Scientist: The target is a DUF2017 domain-containing protein from Streptosporangiales. Its site spans helices and loops, mixing hydrophobic and charged residues.

Target sequence: MADQTNENGGMSTGFRSTSEGVSIHLDPGEVSILRSLAVQILGLIEPGATGDDPLERALGIGSPAAPSDPVLARLFPSAYGDDEEASAEFRRYTEATLRDAKRADATTLLETLAPGQLELTVEQGQAWLRAINDVRLALGVRLEVTEEVHEEIAEMPEDDPRYPAYVTYDWLTYLQDTLVRALW

Starting minibinder: SKEKFDLFEDALLSNIKSEKKREEIRKVFDEFKSKGNYDLFSVFKKLYKLFGGEIDILLEFYNIFTR

Co-folded model of the target and the binder:
């Protein structure tokens, strides 16, 4: 379905390819939403290794345990599923780098975010893609979205206090899709 | 690499609850393997085209195994 829902204040046209990378038009409200979500990601994700052992932290070796916070568990999912030992080893030797990378992506988004016609390099576009994915996953956990989220939004009363957050989730999904298509 | 390709498959399947979706995903990976194609980007693109936002974790695992 094409995005033709509203001429006066609907969703932006999304990302497009350019000769130097990608571009998008963002109104001030969209900028405010993205800024808020990226700041929340930075507040949620601590830099570096987070284990209890100071020597391991100094060496960049993280905790083997899965995060108890459901948002963090989604952002740092078990890489080996049922194989708890393999997943713990992945966390010990990879999580600190992944945490730093997610923080760097959010920072790049915040440093490049501006209203109007926004031009991003390929590298900046890739950072935005990863940051948008992070904020979308975090929001999805808080909203308890399911595979049927589009149907759920279509049936939701517009005066439901959660409605704006669901619209935002759907918008982030749209942005991610257009950015994937523009980059690849 | 074949190693990262197999890891990507295992991670996705472990995080999908719908048996119908798991079977569809297995078929995509099996098709690639039958052709000797272990290109992670190519299988990601195929999965993204088929499922898009229905598999919310898809891009996350791709990013994890390609960083």
């Amino acid at each position: 379905m094409a995005d033709q829902t509203n001429e006066n204040g609907g969703m932006s046209t999304g990302f497009r390819s350019t000769s130097e990378g990608v571009s998008i038009h963002l109104d001030p409200g969209e900028v405010s939403i993205l800024r808020s979500l990226a700041v929340q990601i930075l507040g949620l994700i601590e830099p570096g290794a987070t284990g209890d052992d100071p020597l391991e932290r100094a060496l960049g070796i993280g905790s083997p345990a899965a995060p108890s916070d459901p948002v963090l568990a989604r952002l740092f999912p078990s890489a080996y599923g049922d194989d708890e030992e393999a997943s713990a080893e992945f966390r010990r030797y990879t999580e600190a780098t992944l945490r730093d990378a997610k923080r760097a992506d959010a920072t790049t988004l915040l440093e490049t975010l501006a209203p109007g016609q926004l031009e991003l390099t390929v590298e900046q576009g890739q950072a935005w893609l990863r940051a948008i994915n992070d904020v979308r996953l975090a929001l999805g956990v808080r909203l308890e979205v399911t595979e049927e989220v589009h149907e759920e939004i279509a049936e939701m009363p517009e005066d439901d206090p959660r409605y704006p957050a669901y619209v935002t989730y759907d918008w982030l999904t749209y942005l991610q899709d257009t950015l994937v298509r523009a980059l690849w | 690499s074949k190693e990262k390709f197999d890891l990507f498959e295992d991670a996705l399947l472990s995080n999908i609850k719908s048996e119908k979706k798991r079977e569809e995903i297995r078929k995509v990976f099996d098709e690639f393997k039958s052709k000797g194609n272990y290109d992670l980007f190519s299988v990601f693109k195929k999965l993204y085209k088929l499922f898009g936002g229905e598999i919310d974790i898809l891009l996350e695992f791709y990013n994890i195994f390609t960083r």

Colleague: All structures and binding outcomes here are computed, not measured.

Scientist: What happens on mutating binder phenylalanine 41 to lysine? It sits in helix 3, against target Trp184.

Colleague: Predicted binding is about unchanged. Lysine only grazes target Leu183 and Trp184, suggesting the ring is dispensable. The starting design remains the current lead.

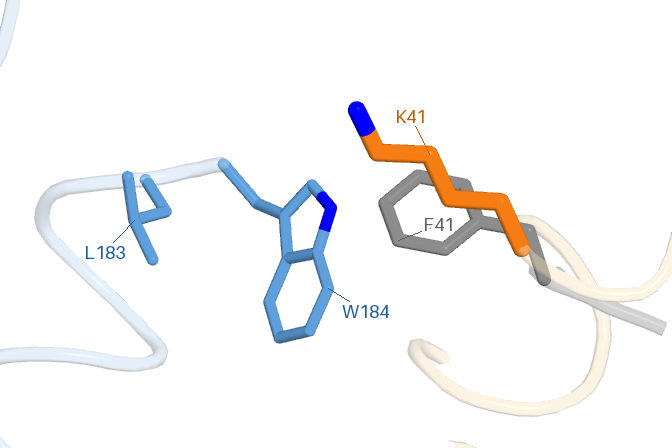
Phenylalanine 41 to lysine near target Leu183 and Trp184, with the old side chain gray, the new orange and the target blue. Each close-up shows one of several predicted models, with close polar atoms joined by dashes; the discussion ignores those that don't recur across predictions.

Scientist: And aspartate 10 to lysine with isoleucine 57 to glutamate? Asp10, in helix 1, has no steady partner; Ile57, in helix 4, touches target Arg74 and Leu137.

Colleague: The pair comes out ahead in the prediction and becomes the current lead. Lys10 meets target Tyr80 and forms a salt bridge with Asp83, while Glu57 makes no lasting contact. Helix 1 gains other contacts, which may help, but neither mutation is isolated.

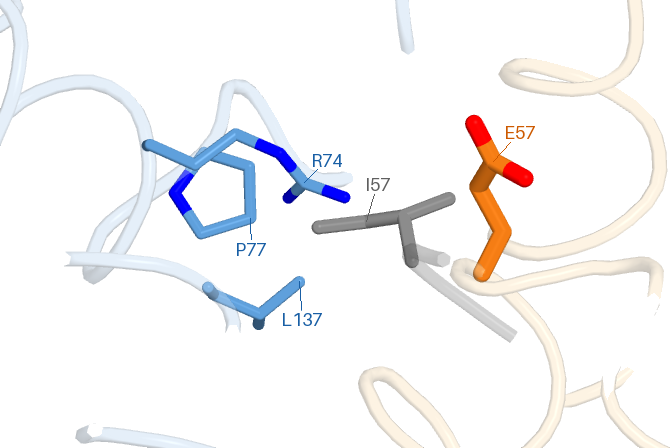
Isoleucine 57 to glutamate, near target Arg74 and Leu137.

Scientist: What about alanine 11 to serine with arginine 67 to isoleucine? Ala11 brushes target Ala79 and Tyr80; the terminal Arg67 touches target Leu98 and Ala101.

Colleague: Predicted binding is much weaker. Ser11 hydrogen-bonds to Ala79's backbone, and Ile67 keeps only Leu98. Binder Ser14 and Asn15 lose contacts, so either mutation could be responsible.

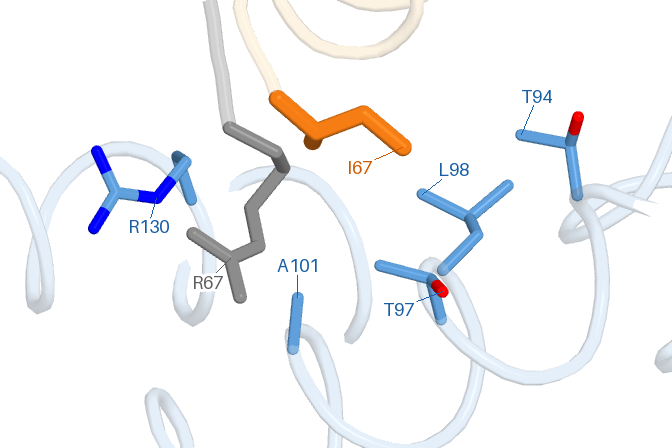
Arginine 67 to isoleucine, near target Leu98 and Ala101.

Scientist: In helix 4, glutamate 60 to tyrosine with asparagine 63 to threonine? Glu60 pairs with target Arg74 and touches Leu137; Asn63 meets target Arg130.

Colleague: This trial falls far behind in the prediction. Tyr60 reaches target Leu75 and Pro77, and Thr63 retains Arg130. Tyrosine's bulk or threonine's poor helix-forming tendency may be costly.

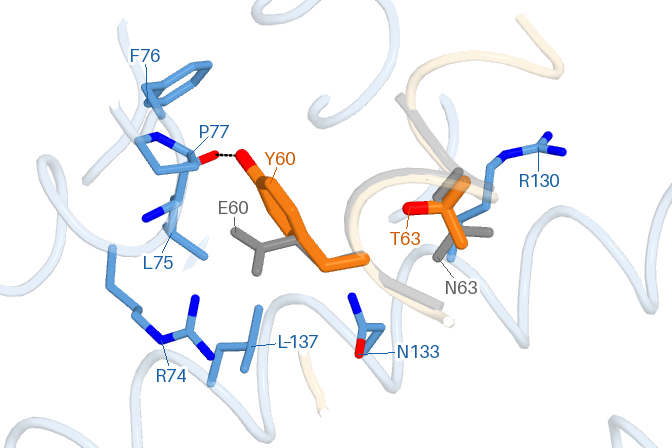
Glutamate 60 to tyrosine and asparagine 63 to threonine, near target Leu75 and Arg130.

Scientist: Aspartate 56 to arginine with isoleucine 64 to valine? Asp56 pairs with target Arg136; Ile64 rests on target Pro77, Phe90 and Leu98.

Colleague: By the model, this is far less likely to bind. No reliable arrangement of the complex emerges, so repulsion between Arg56 and the target's arginines is only a guess.

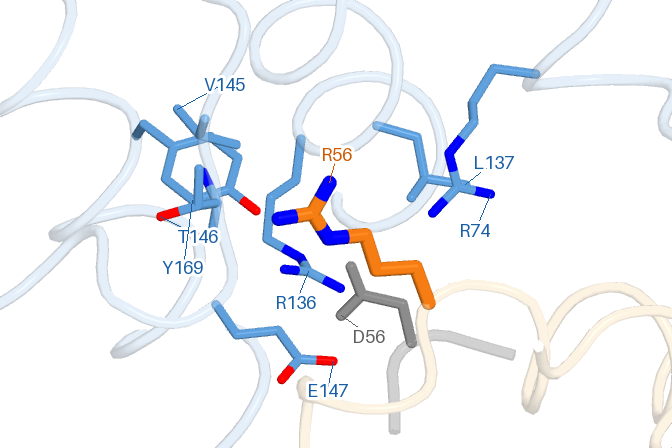
Aspartate 56 to arginine, near target Arg74 and Arg136.

Scientist: How does phenylalanine 44 to leucine fare? That helix 3 ring lies against target Val180.

Colleague: Predicted binding weakens sharply. Leucine touches target Trp184 instead, and binder Leu59 leaves target Leu129 and Asn133. The ring may keep the neighboring packing in place.

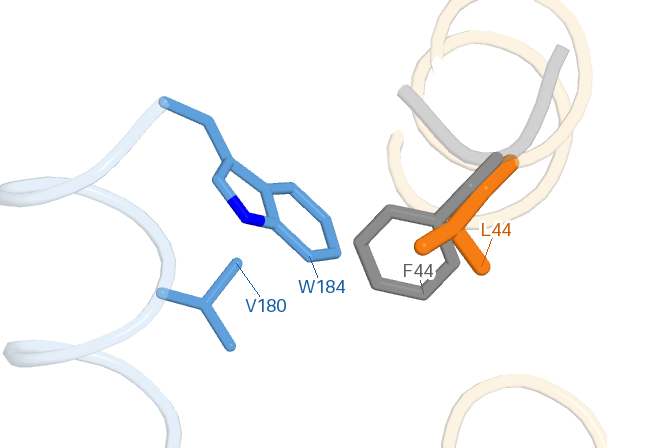
Phenylalanine 44 to leucine, near target Val180 and Trp184.

Scientist: And alanine 11 to threonine, where the binder brushes target Ala79 and Tyr80?

Colleague: It comes out far behind in the prediction. Threonine hydrogen-bonds to Ala79's backbone, but binder Ser14 and Asn15 lose contacts, as with serine. Alanine's smallness probably lets helix 1 settle against this target loop.

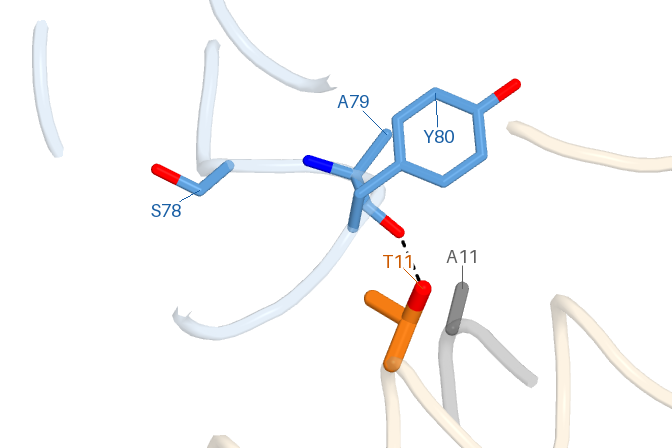
Alanine 11 to threonine, near target Ser78, Ala79 and Tyr80.

Scientist: Glutamate 60 to asparagine with phenylalanine 61 to tyrosine? Glu60 pairs with target Arg74; Phe61 covers target Pro77 and Ala79.

Colleague: The prediction is about level, so the current lead stays. Asn60 and Tyr61 hydrogen-bond to the target backbone at Arg74 and Ser78, respectively. Binder Asp56 picks up Arg74, while binder Asn15 loses Ala79. Gains and losses may cancel.

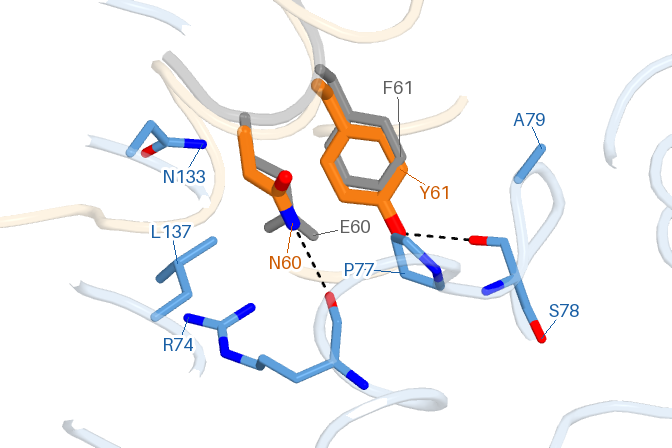
Glutamate 60 to asparagine and phenylalanine 61 to tyrosine, near target Arg74 and Ser78.

Scientist: What of leucine 59 to tyrosine? This helix 4 leucine touches target Leu129, Asn133 and Gln176.

Colleague: The model makes binding much less likely. Tyrosine keeps Asn133 and Gln176 but loses Leu129, suggesting that the larger, more polar ring fits poorly.

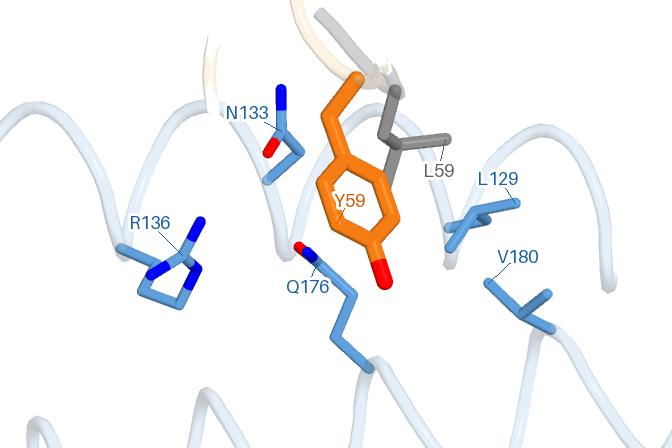
Leucine 59 to tyrosine, near target Leu129, Asn133 and Gln176.

Scientist: Tyrosine 48 to phenylalanine? From helix 3, Tyr48 hydrogen-bonds to target Asp177 and lies against Val180 and Trp184.

Colleague: Predicted binding is weaker. Phenylalanine still touches Asp177 and Val180, but the hydrogen bond and Trp184 contact disappear. The hydroxyl probably anchors the ring.

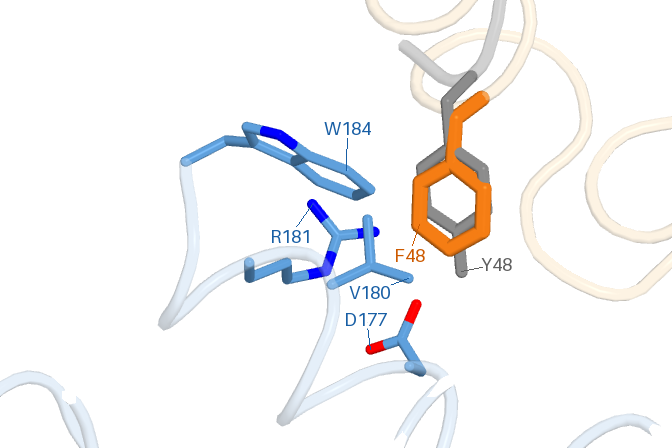
Tyrosine 48 to phenylalanine, near target Asp177 and Val180.

Scientist: Lysine 10 to methionine with phenylalanine 61 to tyrosine? Lys10 contacts target Tyr80 and Asp83; Phe61 covers target Pro77 and Ala79.

Colleague: The pair lands far behind in the prediction. Met10 keeps Tyr80 without the Asp83 salt bridge, and Tyr61 again trades Ala79 for target Ser78. The lost charge may matter, though tyrosine could share the blame.

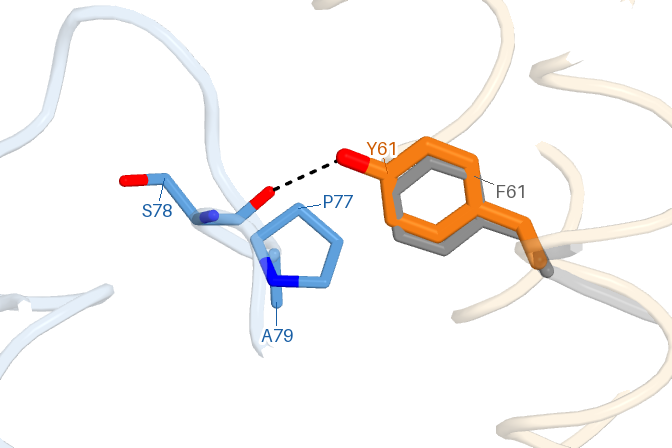
Phenylalanine 61 to tyrosine, near target Pro77, Ser78 and Ala79.

Scientist: And phenylalanine 61 to serine alone, over that same target loop?

Colleague: Much weaker binding is predicted. Serine holds no steady contact, so hydrophobic coverage of Pro77 and Ala79 appears important.

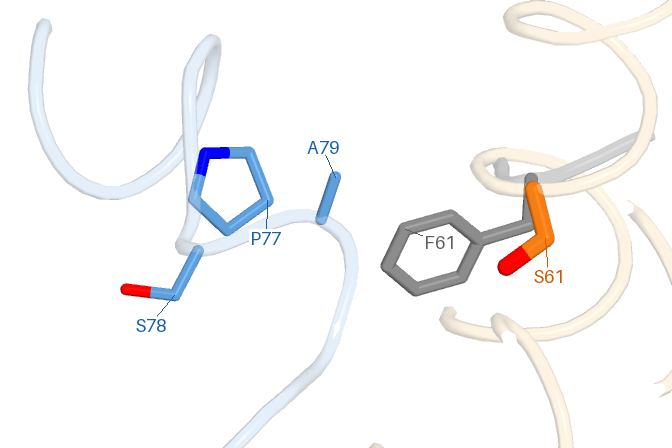
Phenylalanine 61 to serine, near target Pro77 and Ala79.

Scientist: What about glutamate 60 to alanine, where the binder meets target Arg74 and Leu137?

Colleague: It is less likely to bind, by the model. Alanine scarcely reaches target Asn133 and Leu137, although binder Asp56 takes over Arg74. This position seems to need more reach or polarity.

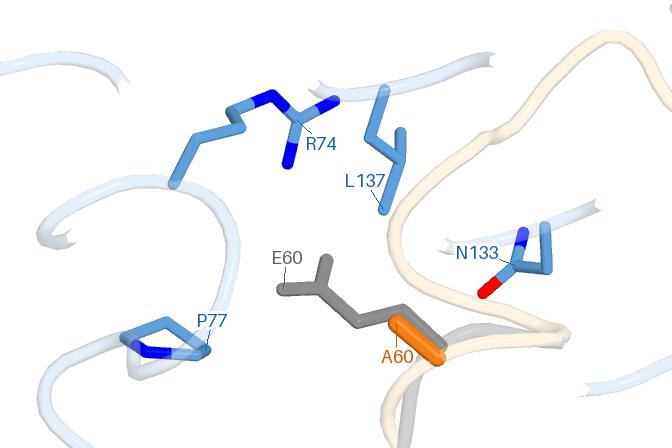
Glutamate 60 to alanine, near target Arg74, Asn133 and Leu137.

Scientist: Glycine 52 to aspartate? This binder loop residue has no steady target partner.

Colleague: Predicted binding is stronger, making this the current lead. Asp52 forms a salt bridge with target Arg181, apparently adding an attraction without disturbing others.

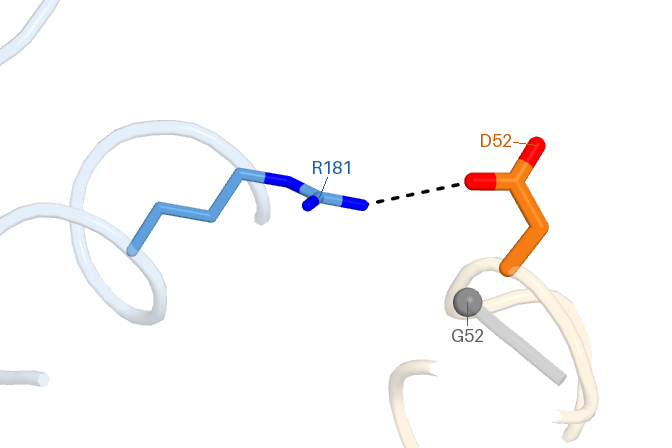
Glycine 52 to aspartate, near target Arg181.

Scientist: Glutamate 60 to asparagine with asparagine 63 to leucine? Glu60 still contacts target Arg74 and Leu137, and Asn63 touches target Arg130.

Colleague: Together they come out ahead in the prediction and join the current lead. Asn60 hydrogen-bonds to target Asn133, Leu63 lies across target Leu129, Arg130 and Asn133, and binder Asp56 gains Arg74. Broader packing plausibly helps, but the credit cannot be divided.

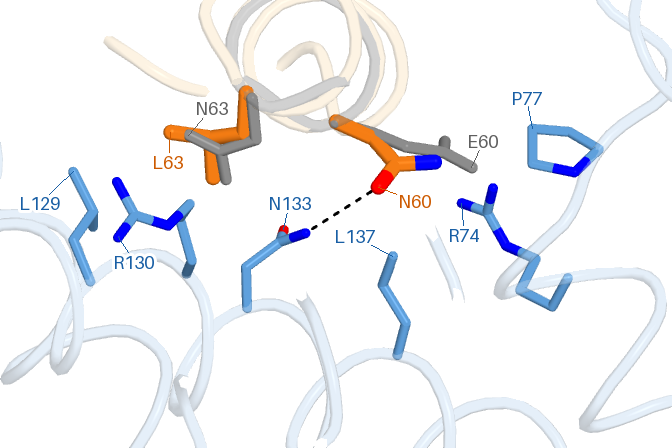
Glutamate 60 to asparagine and asparagine 63 to leucine, near target Leu129, Arg130 and Asn133.

Scientist: And asparagine 60 to histidine, where the binder now contacts target Asn133 and Leu137?

Colleague: Predicted binding hardly changes, so asparagine stays. Histidine keeps both contacts and adds hydrogen bonds to the target backbone at Arg74 and Leu75. Binder Asp56 loses its Arg74 salt bridge, perhaps offsetting them.

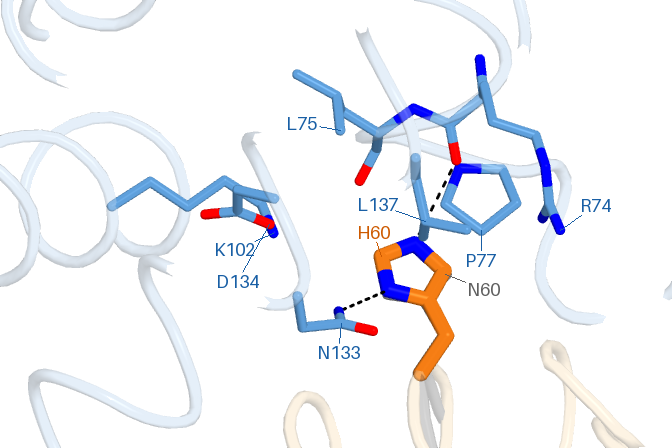
Asparagine 60 to histidine, near target Arg74, Leu75 and Asn133.

Scientist: Which design is best overall?

Colleague: The one carrying Lys10, Asp52, Glu57, Asn60 and Leu63. Its predicted binding is much stronger than the starting design's, and its interface is confidently modelled.

Final sequence: SKEKFDLFEKALLSNIKSEKKREEIRKVFDEFKSKGNYDLFSVFKKLYKLFDGEIDELLNFYLIFTR

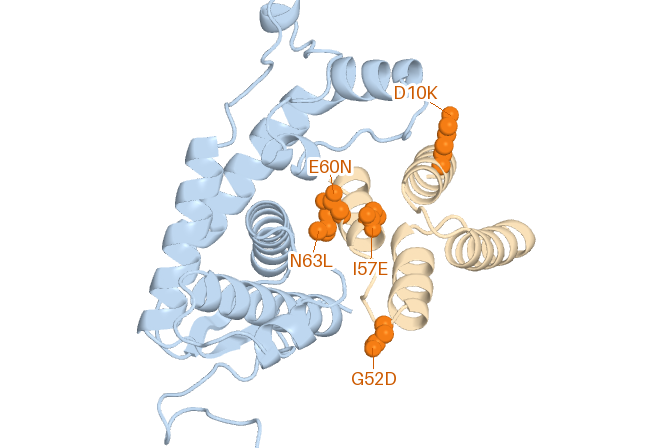
The final complex, with the target pale blue, the binder pale orange and mutated side chains as orange spheres.

Scientist: So what does this target want from a binder?

Colleague: The predictions favor hydrophobic packing: binder Phe44 and Leu59 at target Val180, binder Phe61 over target Pro77, and probably binder Leu63 at target Leu129. They also favor keeping binder Tyr48's hydroxyl for target Asp177, and a medium-sized polar residue at binder position 60.

Around that packing, they favor complementary charges, most clearly binder Asp52 opposite target Arg181. Binder Asp56 between target Arg74 and Arg136, and binder Lys10 near target Tyr80 and Asp83, are supported only by paired mutations, and Lys10's salt bridge is absent from the final model.

On the binder, the predictions argue against enlarging Ala11, shrinking Phe44 or Phe61, and placing tyrosine at 59 or alanine at 60. A new hydrogen bond is not expected to help when it costs the contacts around it.